Target, a thioesterase domain-containing protein from Pseudomonadota: MNKQSTAKPFTWPLRVYYEDTDAQGLVYYANYFKFMERARTEWLRSLGVEQDVLLYEQRRLFVVIKTSCEFLVPAKFNDEIVATAALSDLSRATFAMEQNIFRNNLDGELLCRGTTKAAFLNADTLRPIRVPADLFEDSKS
Starting binder, a minibinder of 75 residues: ELALRLDYISVKDMKRVGGAVKSVDLDVLSPEPMSGDRIVAFLKEVDPDPTPPRKWSDEERAELWDELESEVDDD

Backbone model:
């Protein structure tokens, strides 16, 4: 049996544009949270979760309740970067992710290290509800 | 409603090295979906004149690594 067992986080490629940078062409630190958001959105989409359907048809939504980021090496205009998302915890009404940003690809320079915790809510009452058990069943095989 | 009064973001921790922001830790109490634009707008209001980011030295990165490894004591 020669099956290679490697776990890869979900990845989302991005390019740094001038809108993301300060006058020196370096990413303004708060914009890394936008990169992290895009990775989470596409991660959910890859699991079959369309957040507009979830909200407008099913009256449910995920909201961020905690997030952090450590800024290790600045990204600059025209960099290609990869934002990652990997589930690190799943509780009844919340999930947590580790999210990193690398230059170019997963083997590249680590630019940013972060975490995100999100709660699953009834969109009308804003009370926590149970995350469906089958939501994350499309994990790696 | 009571849940609507939870529409805010606050800084739990913000660390700086030489004026540049090293890390940010936020509590987000918002009924809006996972919106990076709201976080950016908030940080621009609380830190309106940010020091430009810089590349961390090898020493600074090594120190961060040691800090991360030391947090394994929490069982």
């Amino acid at each position: 049996m020669n099956k290679q067992s490697t776990a890869k986080p979900f990845t989302w490629p991005l390019r740094v544009y001038y809108e993301d940078t300060d006058a020196q062409g370096l990413v303004y630190y708060a914009n890394y949270f936008k990169f992290m958001e895009r990775a989470r959105t596409e991660w959910l989409r890859s699991l079959g979760v369309e957040q507009d359907v979830l909200l407008y048809e099913q009256r449910r939504l995920f909201v961020v309740i905690k997030t952090s980021c450590e800024f290790l090496v600045p990204a600059k205009f025209n960099d290609e970067i990869v934002a990652t998302a990997a589930l690190s915890d799943l509780s009844r009404a919340t999930f947590a992710m580790e999210q990193n940003i690398f230059r170019n690809n997963l083997d590249g320079e680590l630019l940013c290290r972060g975490t995100t915790k999100a709660a699953f809510l009834n969109a009308d009452t804003l009370r926590p509800i149970r995350v469906p058990a089958d939501l994350f069943e499309d994990s790696k095989s | 409603e009571l849940a609507l009064r939870l529409d805010y973001i606050s800084v739990k921790d913000m660390k700086r090295v030489g004026g540049a922001v090293k890390s940010v830790d936020l509590d987000v109490l918002s009924p809006e979906p996972m919106s990076g634009d709201r976080i950016v707008a908030f940080l621009k209001e609380v830190d309106p004149d940010p020091t430009p980011p810089r590349k961390w030295s090898d020493e600074e990165r090594a120190e961060l690594w040691d800090e991360l490894e030391s947090e394994v004591d929490d069982d």

The binder sits on a face of the target built from a helix (Tyr29 to Glu37) and a β-strand (Leu61 to Phe71), with Leu126 at the margin. The binder's second strand runs along the target's strand: the backbones of binder Lys22, Val24, Leu26 and Val28 hydrogen-bond with those of target Phe71, Cys69, Thr67 and Ile65. The binder's first helix lies on the target's helix, where binder Ile39, Val40 and Leu43 meet target Ala30 and Phe33. Charge plays a part too: binder Asp27 pairs with target Lys66, and binder Asp37 with target Lys34.

The structures and the changes in binding described here are all computed; none has been measured. Each variant is compared with the working design, the best one so far, which changes only when predicted binding improves.

The first variant is K44I/R61Y. Lys44, on the binder's first helix, packs against target Tyr28, while Arg61, on the second helix, only grazes target Leu72 and Val73. Predicted affinity falls sharply, and the working design stays as it is. The model no longer settles on a dependable arrangement, so no new contacts can be read. Losing the positive charge beside the tyrosine ring may contribute.

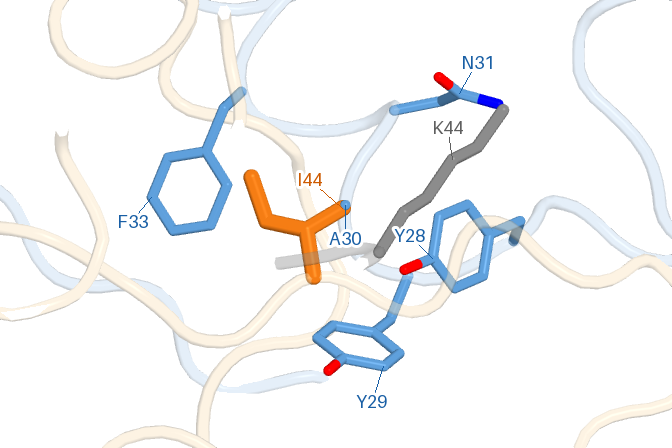
K44I on the binder (old side chain gray, new one orange), laid onto the earlier design's pose, near target Tyr28, Tyr29 and Phe33 (blue). Each close-up shows one of several predicted models, with close polar atoms joined by dashes; the text follows the consensus of the predictions, so the two can differ.

Next comes A3S/V24R/M34S/D47M. Ala3 rests on target Leu126. Val24, in the middle of the second strand, packs among target Tyr29, Phe33 and Phe71. Met34 brushes target Glu37 and Val64, and Asp47 hydrogen-bonds to target Tyr29. The result is a large predicted loss, so none of the four mutations is kept. Again no reliable pose emerges. A likely factor is the long, charged arginine replacing a nonpolar side chain among aromatic rings.

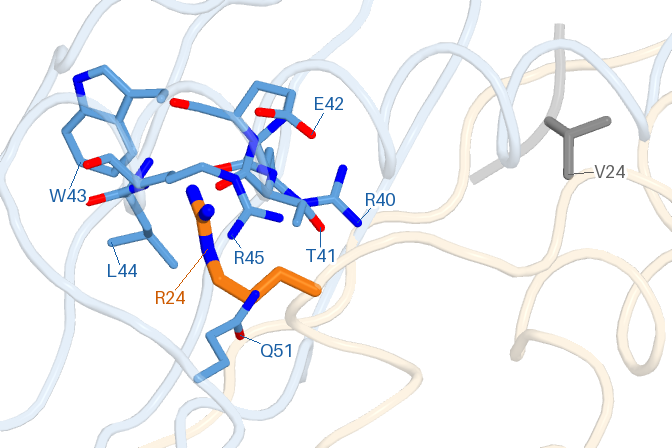
V24R on the binder, laid onto the earlier design's pose, with target Trp43, Leu44 and Arg45 among the residues drawn.

The variant S23R/V24A/L26F/R61K changes three neighbors on the second strand. Ser23 packs on target Glu70, Val24 on the aromatic cluster, and Leu26 on target Thr67; Arg61 has only its light touch on the target's Leu72 and Val73. Predicted binding is much weaker, and the working design is unchanged. The interface cannot be modelled with confidence. Alanine offers the aromatic rings less nonpolar surface than valine, which may be part of the cause.

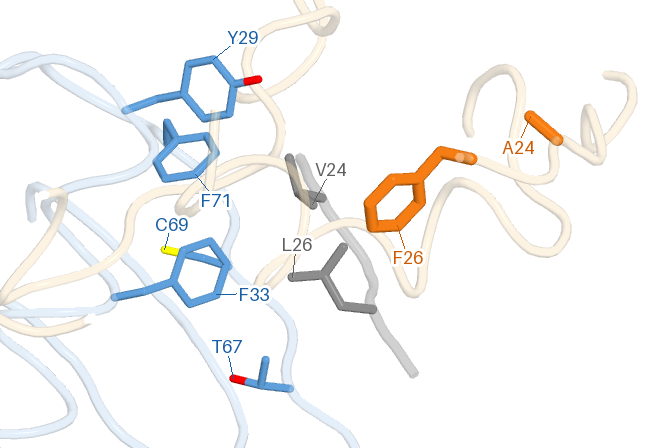
V24A and L26F on the binder, laid onto the earlier design's pose, near target Phe33, Thr67 and Phe71.

In D25E/V28I, both mutations are again on the second strand. Asp25 packs on target Ser68, and Val28 packs on target Val64 and Ile65. Predicted affinity rises, and both mutations join the working design. Glu25 and Ile28 keep the contacts of the residues they replace, including the backbone hydrogen bond between position 28 and target Ile65. Isoleucine's extra nonpolar bulk plausibly helps, though the two mutations are not separated.

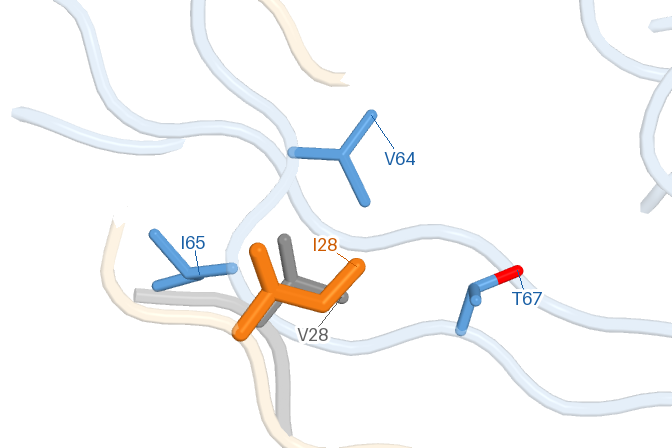
V28I on the binder, beside target Val64, Ile65 and Thr67.

The variant D27V/E32M/D73N removes three acidic side chains. Asp27 forms the salt bridge with target Lys66, Glu32 grazes target Val63 from a loop, and Asp73 has no lasting contact. There is a predicted gain, and the working design takes on all three. The salt bridge is gone; Val27 lightly touches target Ile65, and Met32 still grazes Val63. Nonpolar side chains may suit these nonpolar neighbors better than acids do, but the mutations came together.

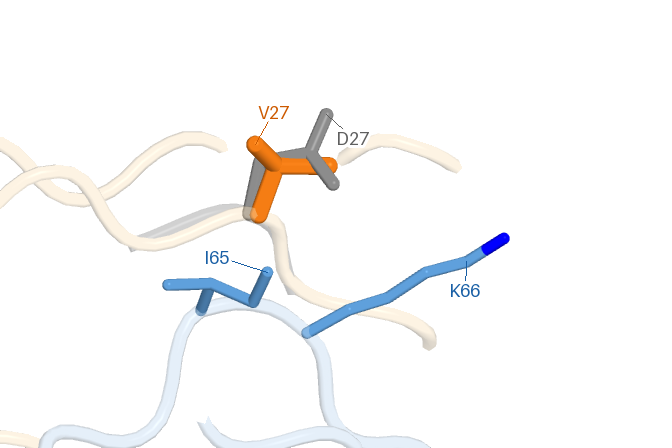
D27V on the binder, beside target Ile65 and Lys66.

Now M32E/K44E/P52A/K55S. Met32 grazes target Val63, Lys44 packs on target Tyr28, Pro52 lightly touches target Asp22 and Gln24, and Lys55 has no steady partner. Predicted binding is weaker, so the working design stands. Glu44 remains on Tyr28, but the binder shifts: its Glu71 gains a salt bridge with target Arg127, while Pro50 and Pro53 lose their packing. Acidic side chains beside nonpolar Val63 and the Tyr28 ring may be a poor match.

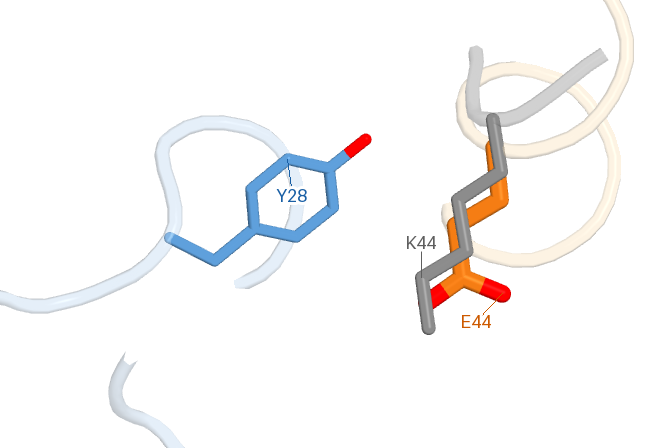
K44E on the binder, beside target Tyr28.

The variant M14Y/L26K/P31E/K55Q follows. Met14 brushes target Tyr29, Leu26 packs on target Phe33 and Thr67, Pro31 packs on target Leu126, and Lys55 is free of the target. The set is predicted to be very harmful, and it is dropped. No trustworthy pose remains to inspect. Charged side chains replace nonpolar ones at 26 and 31, a plausible reason for the loss.

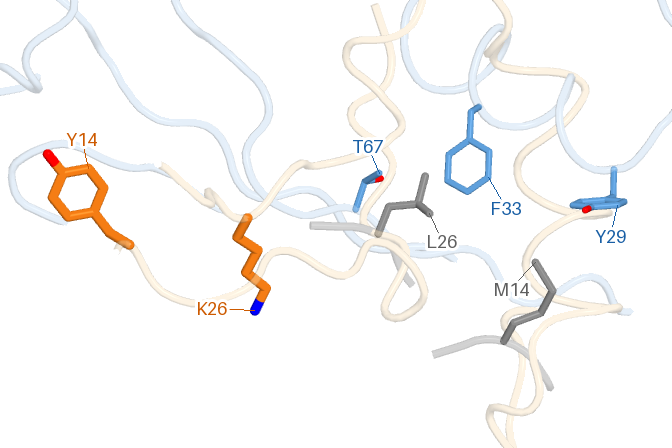
M14Y and L26K on the binder, laid onto the earlier design's pose, near target Tyr29, Phe33 and Thr67.

In G36A/K55L/W65F, Gly36 opens the first helix and hydrogen-bonds through its backbone to target Glu37. Neither Lys55 nor Trp65 has a steady contact. Predicted affinity rises, and the three mutations are carried forward. Ala36 keeps the hydrogen bond and now packs on target Phe33, Lys34 and Glu37, while Leu55 reaches target Pro74. The added nonpolar contact at both positions is a reasonable explanation, without showing which matters more.

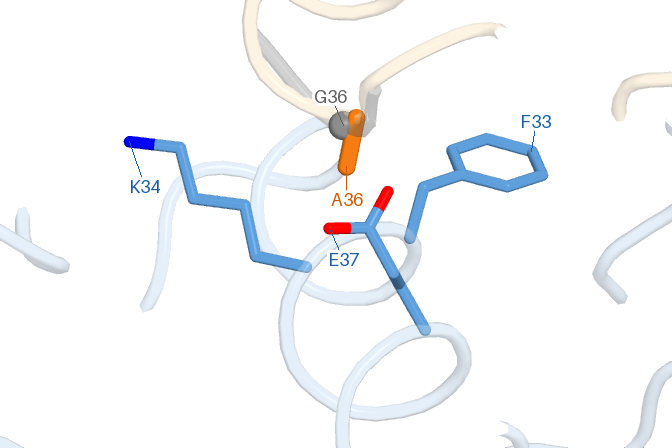
G36A on the binder, beside target Phe33, Lys34 and Glu37.

The next variant is L2T/V24H/P31H. Leu2 has no steady contact, Val24 packs on target Tyr29 and pairs through its backbone with target Cys69, and Pro31 packs on target Leu126. There is a large predicted loss, and the working design is kept. The modelled complex loses its definition. Polar histidine in two nonpolar spots may be the trouble.

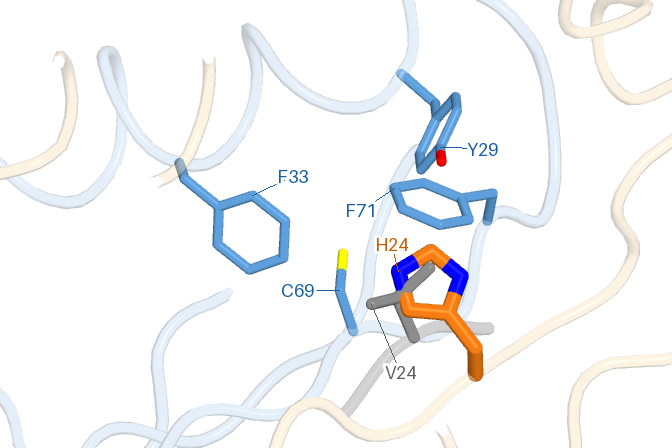
V24H on the binder, near target Tyr29, Phe33, Cys69 and Phe71.

With L2M/S23I/I39V/L64Y, the mutations are spread out. Ser23 packs on target Glu70, Ile39 on target Phe33, Leu64 grazes target Leu72, and Leu2 touches nothing steadily. Predicted affinity falls steeply, and nothing is carried over. Ile23 and Val39 still meet their old partners, but the pose shifts, Tyr64 loses its light touch and Pro53 leaves target Leu26. A bulkier side chain in place of the small serine may fit badly, though this set cannot prove it.

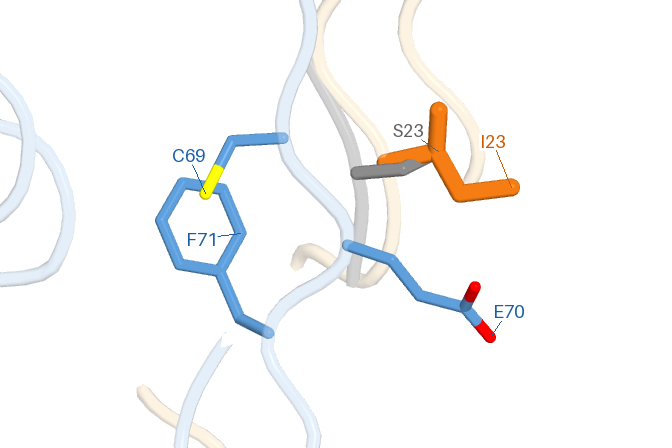
S23I on the binder, near target Cys69, Glu70 and Phe71.

For I28M/D47E/L64P, Ile28 packs on target Val64 and Ile65, Asp47 hydrogen-bonds to and packs on target Tyr29, and Leu64 grazes target Leu72. The variant is predicted to bind less well, so the working design does not change. Met28 keeps its contacts. Glu47 still packs on Tyr29 but loses that hydrogen bond, its backbone bonding to target Tyr28 instead. Elsewhere, Pro50 and Pro53 lose packing as the binder shifts. Glutamate's extra length may disturb the spot.

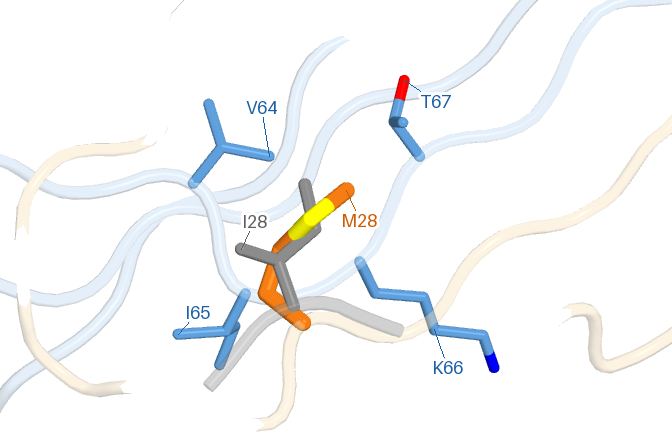
I28M on the binder, beside target Val64, Ile65 and Thr67.

The variant I28K/I39V/P53Q returns to Ile28 and to Ile39, which packs on target Phe33; Pro53 packs on target Leu26 and Pro74. Predicted binding is far weaker, and the working design holds. Lys28 keeps its backbone pairing and touches target Val63 and Ile65, Val39 stays on Phe33, but Gln53 loses its contacts. A charge among nonpolar side chains at 28 is a likely cost.

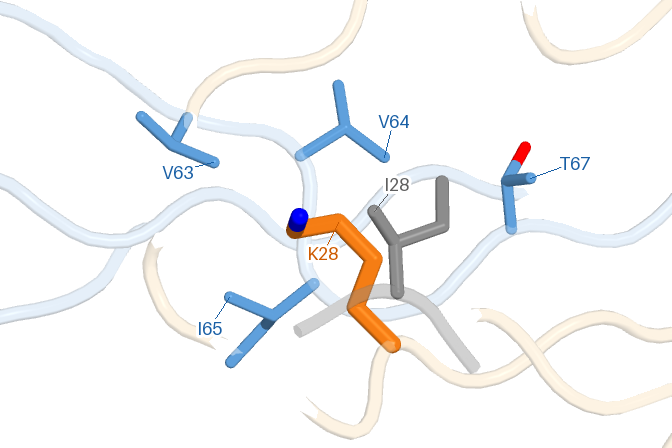
I28K on the binder, beside target Val63, Val64 and Ile65.

Next is R5A/D37S/K44Q/L68I. Arg5 brushes target Leu126, Asp37 brushes target Lys34, Lys44 packs on target Tyr28, and Leu68 has no steady contact. The mutations are predicted to be harmful together, and none is kept. Gln44 stays on Tyr28, yet Asp47 and Pro50 lose packing on the target. The loss of charge at 37, opposite a lysine, and at 44 may weaken the interface.

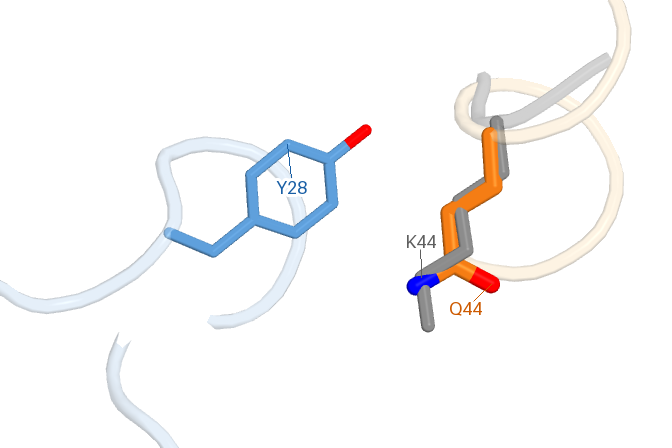
K44Q on the binder, beside target Tyr28.

In K22V/M32V/F42Y/R61E, Lys22 pairs with target Phe71 through its backbone, Met32 brushes target Leu61 and Val63, Arg61 brushes target Val73, and Phe42 has no steady contact. A predicted loss follows, leaving the working design in place. Val22 keeps the backbone pairing, Val32 still grazes Val63, and Glu61 touches nothing. These small differences do not fully explain the result.

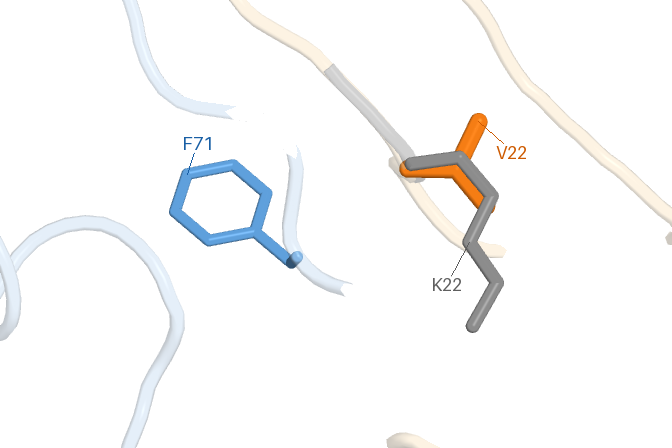
K22V on the binder, beside target Phe71.

The variant V24T/P31V/D47W changes three contact positions: Val24 on target Tyr29, Pro31 on target Leu126, and Asp47, hydrogen-bonded to Tyr29. Predicted affinity drops a long way, and the working design remains. No dependable interface is modelled. Threonine is close to valine in size but more polar, so polarity at 24 is one possible cause.

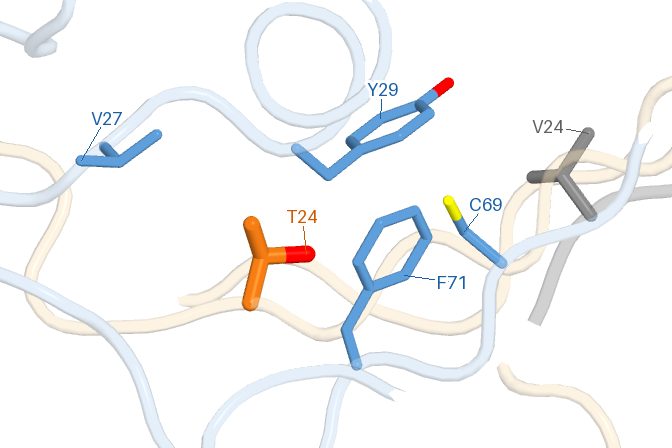
V24T on the binder, laid onto the earlier design's pose, near target Tyr29, Cys69 and Phe71.

Then L4D/M34V/W56F/V72A. Leu4 packs on target Leu121, Met34 brushes target Glu37, Trp56 brushes target Leu72, and Val72 has no steady contact. Predicted binding is stronger, and all four enter the working design. Asp4 and Phe56 touch nothing steadily, Val34 still brushes Glu37, and the unchanged Pro33 gains packing on target Val63. The contacts alone do not account for the gain.

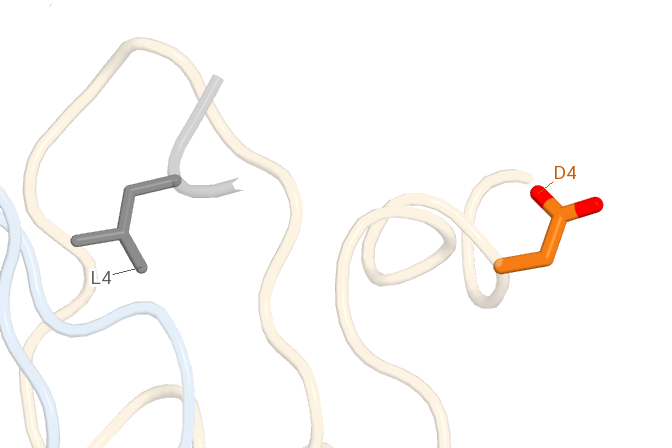
L4D on the binder, with the old binder laid onto the new pose and no target residue close enough to draw.

In G19D/F42Y/L68I, none of the three original residues has a steady contact with the target. Predicted affinity falls, and the working design is retained. The new side chains make no steady contact either, so the interface offers no explanation.

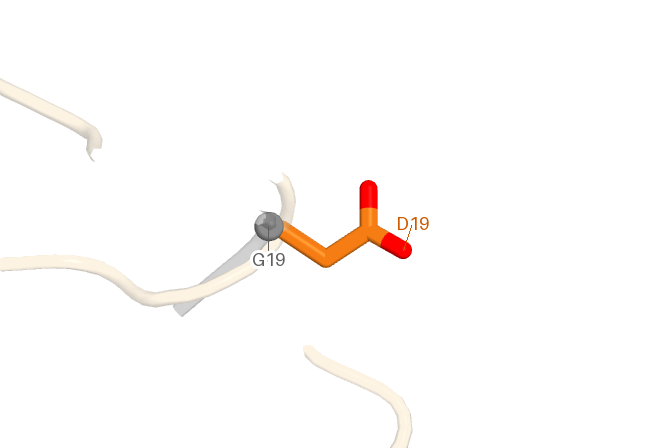
G19D on the binder, with no target residue close enough to draw.

The variant P31V/V40N/A36G has Pro31 on target Leu126, Val40 on target Ala30 and Lys34, and Ala36 on target Phe33, Lys34 and Glu37. There is a large predicted loss, and the working design is untouched. The pose is no longer reliable. Less nonpolar surface at 36 and 40 is a plausible reason.

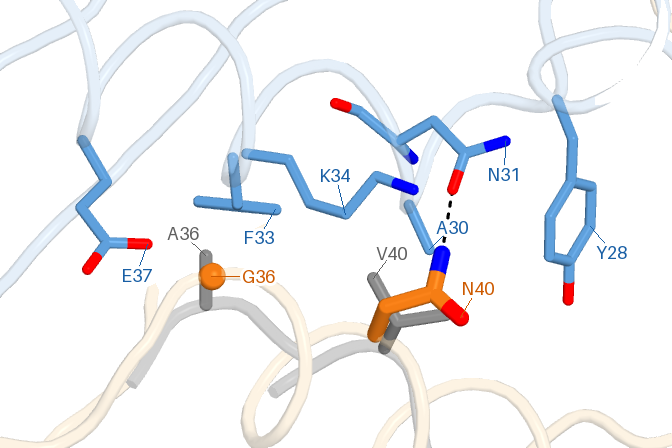
V40N and A36G on the binder, near target Ala30, Phe33, Lys34 and Glu37.

The best design overall is therefore the one completed by L4D/M34V/W56F/V72A, predicted to bind far more strongly than the start: ELADRLDYISVKDMKRVGGAVKSVELVILSPMPVSADRIVAFLKEVDPDPTPPRLFSDEERAELFDELESEANDD

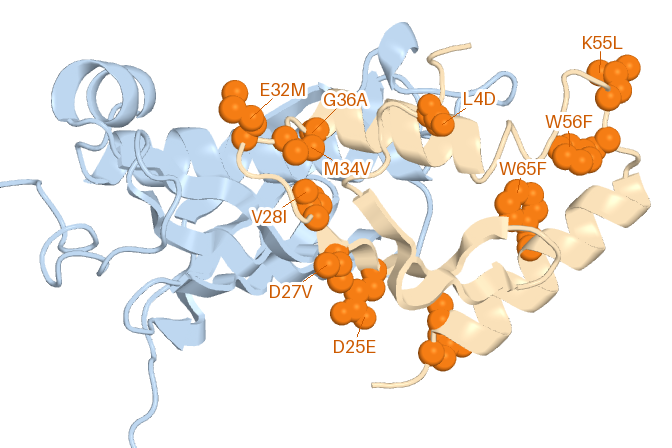
The whole final complex, with the target in pale blue, the binder in pale orange and the side chains that differ from the start as orange spheres.

The predictions favor a binder whose second strand pairs with the target's strand from Ile65 to Phe71 and whose first helix covers Ala30, Phe33 and Lys34. On the strand, position 24 appears to want valine: arginine, alanine, histidine and threonine all came with large predicted losses, though always in company. Position 26 keeps leucine, and position 28 favors a branched nonpolar side chain, with isoleucine in the best design and lysine in a much weaker one. Position 23 seems best left as small serine. At 27, valine accompanied a gain despite the lost salt bridge, so a charge pair is not always worth keeping.

On the helix, alanine at 36 adds contact that glycine lacks, and nonpolar residues at 39, 40 and 43 cover the target's helix. Lysine at 44 suits Tyr28 better than the isoleucine, glutamate or glutamine tried there, as far as grouped mutations can show. In the loops, proline at 31 against Leu126 and aspartate at 47 beside Tyr29 are best kept. What to avoid, above all, is polar or charged side chains in the nonpolar center of the strand. Positions away from the target still deserve care, since changes there also accompanied predicted losses that contacts cannot explain.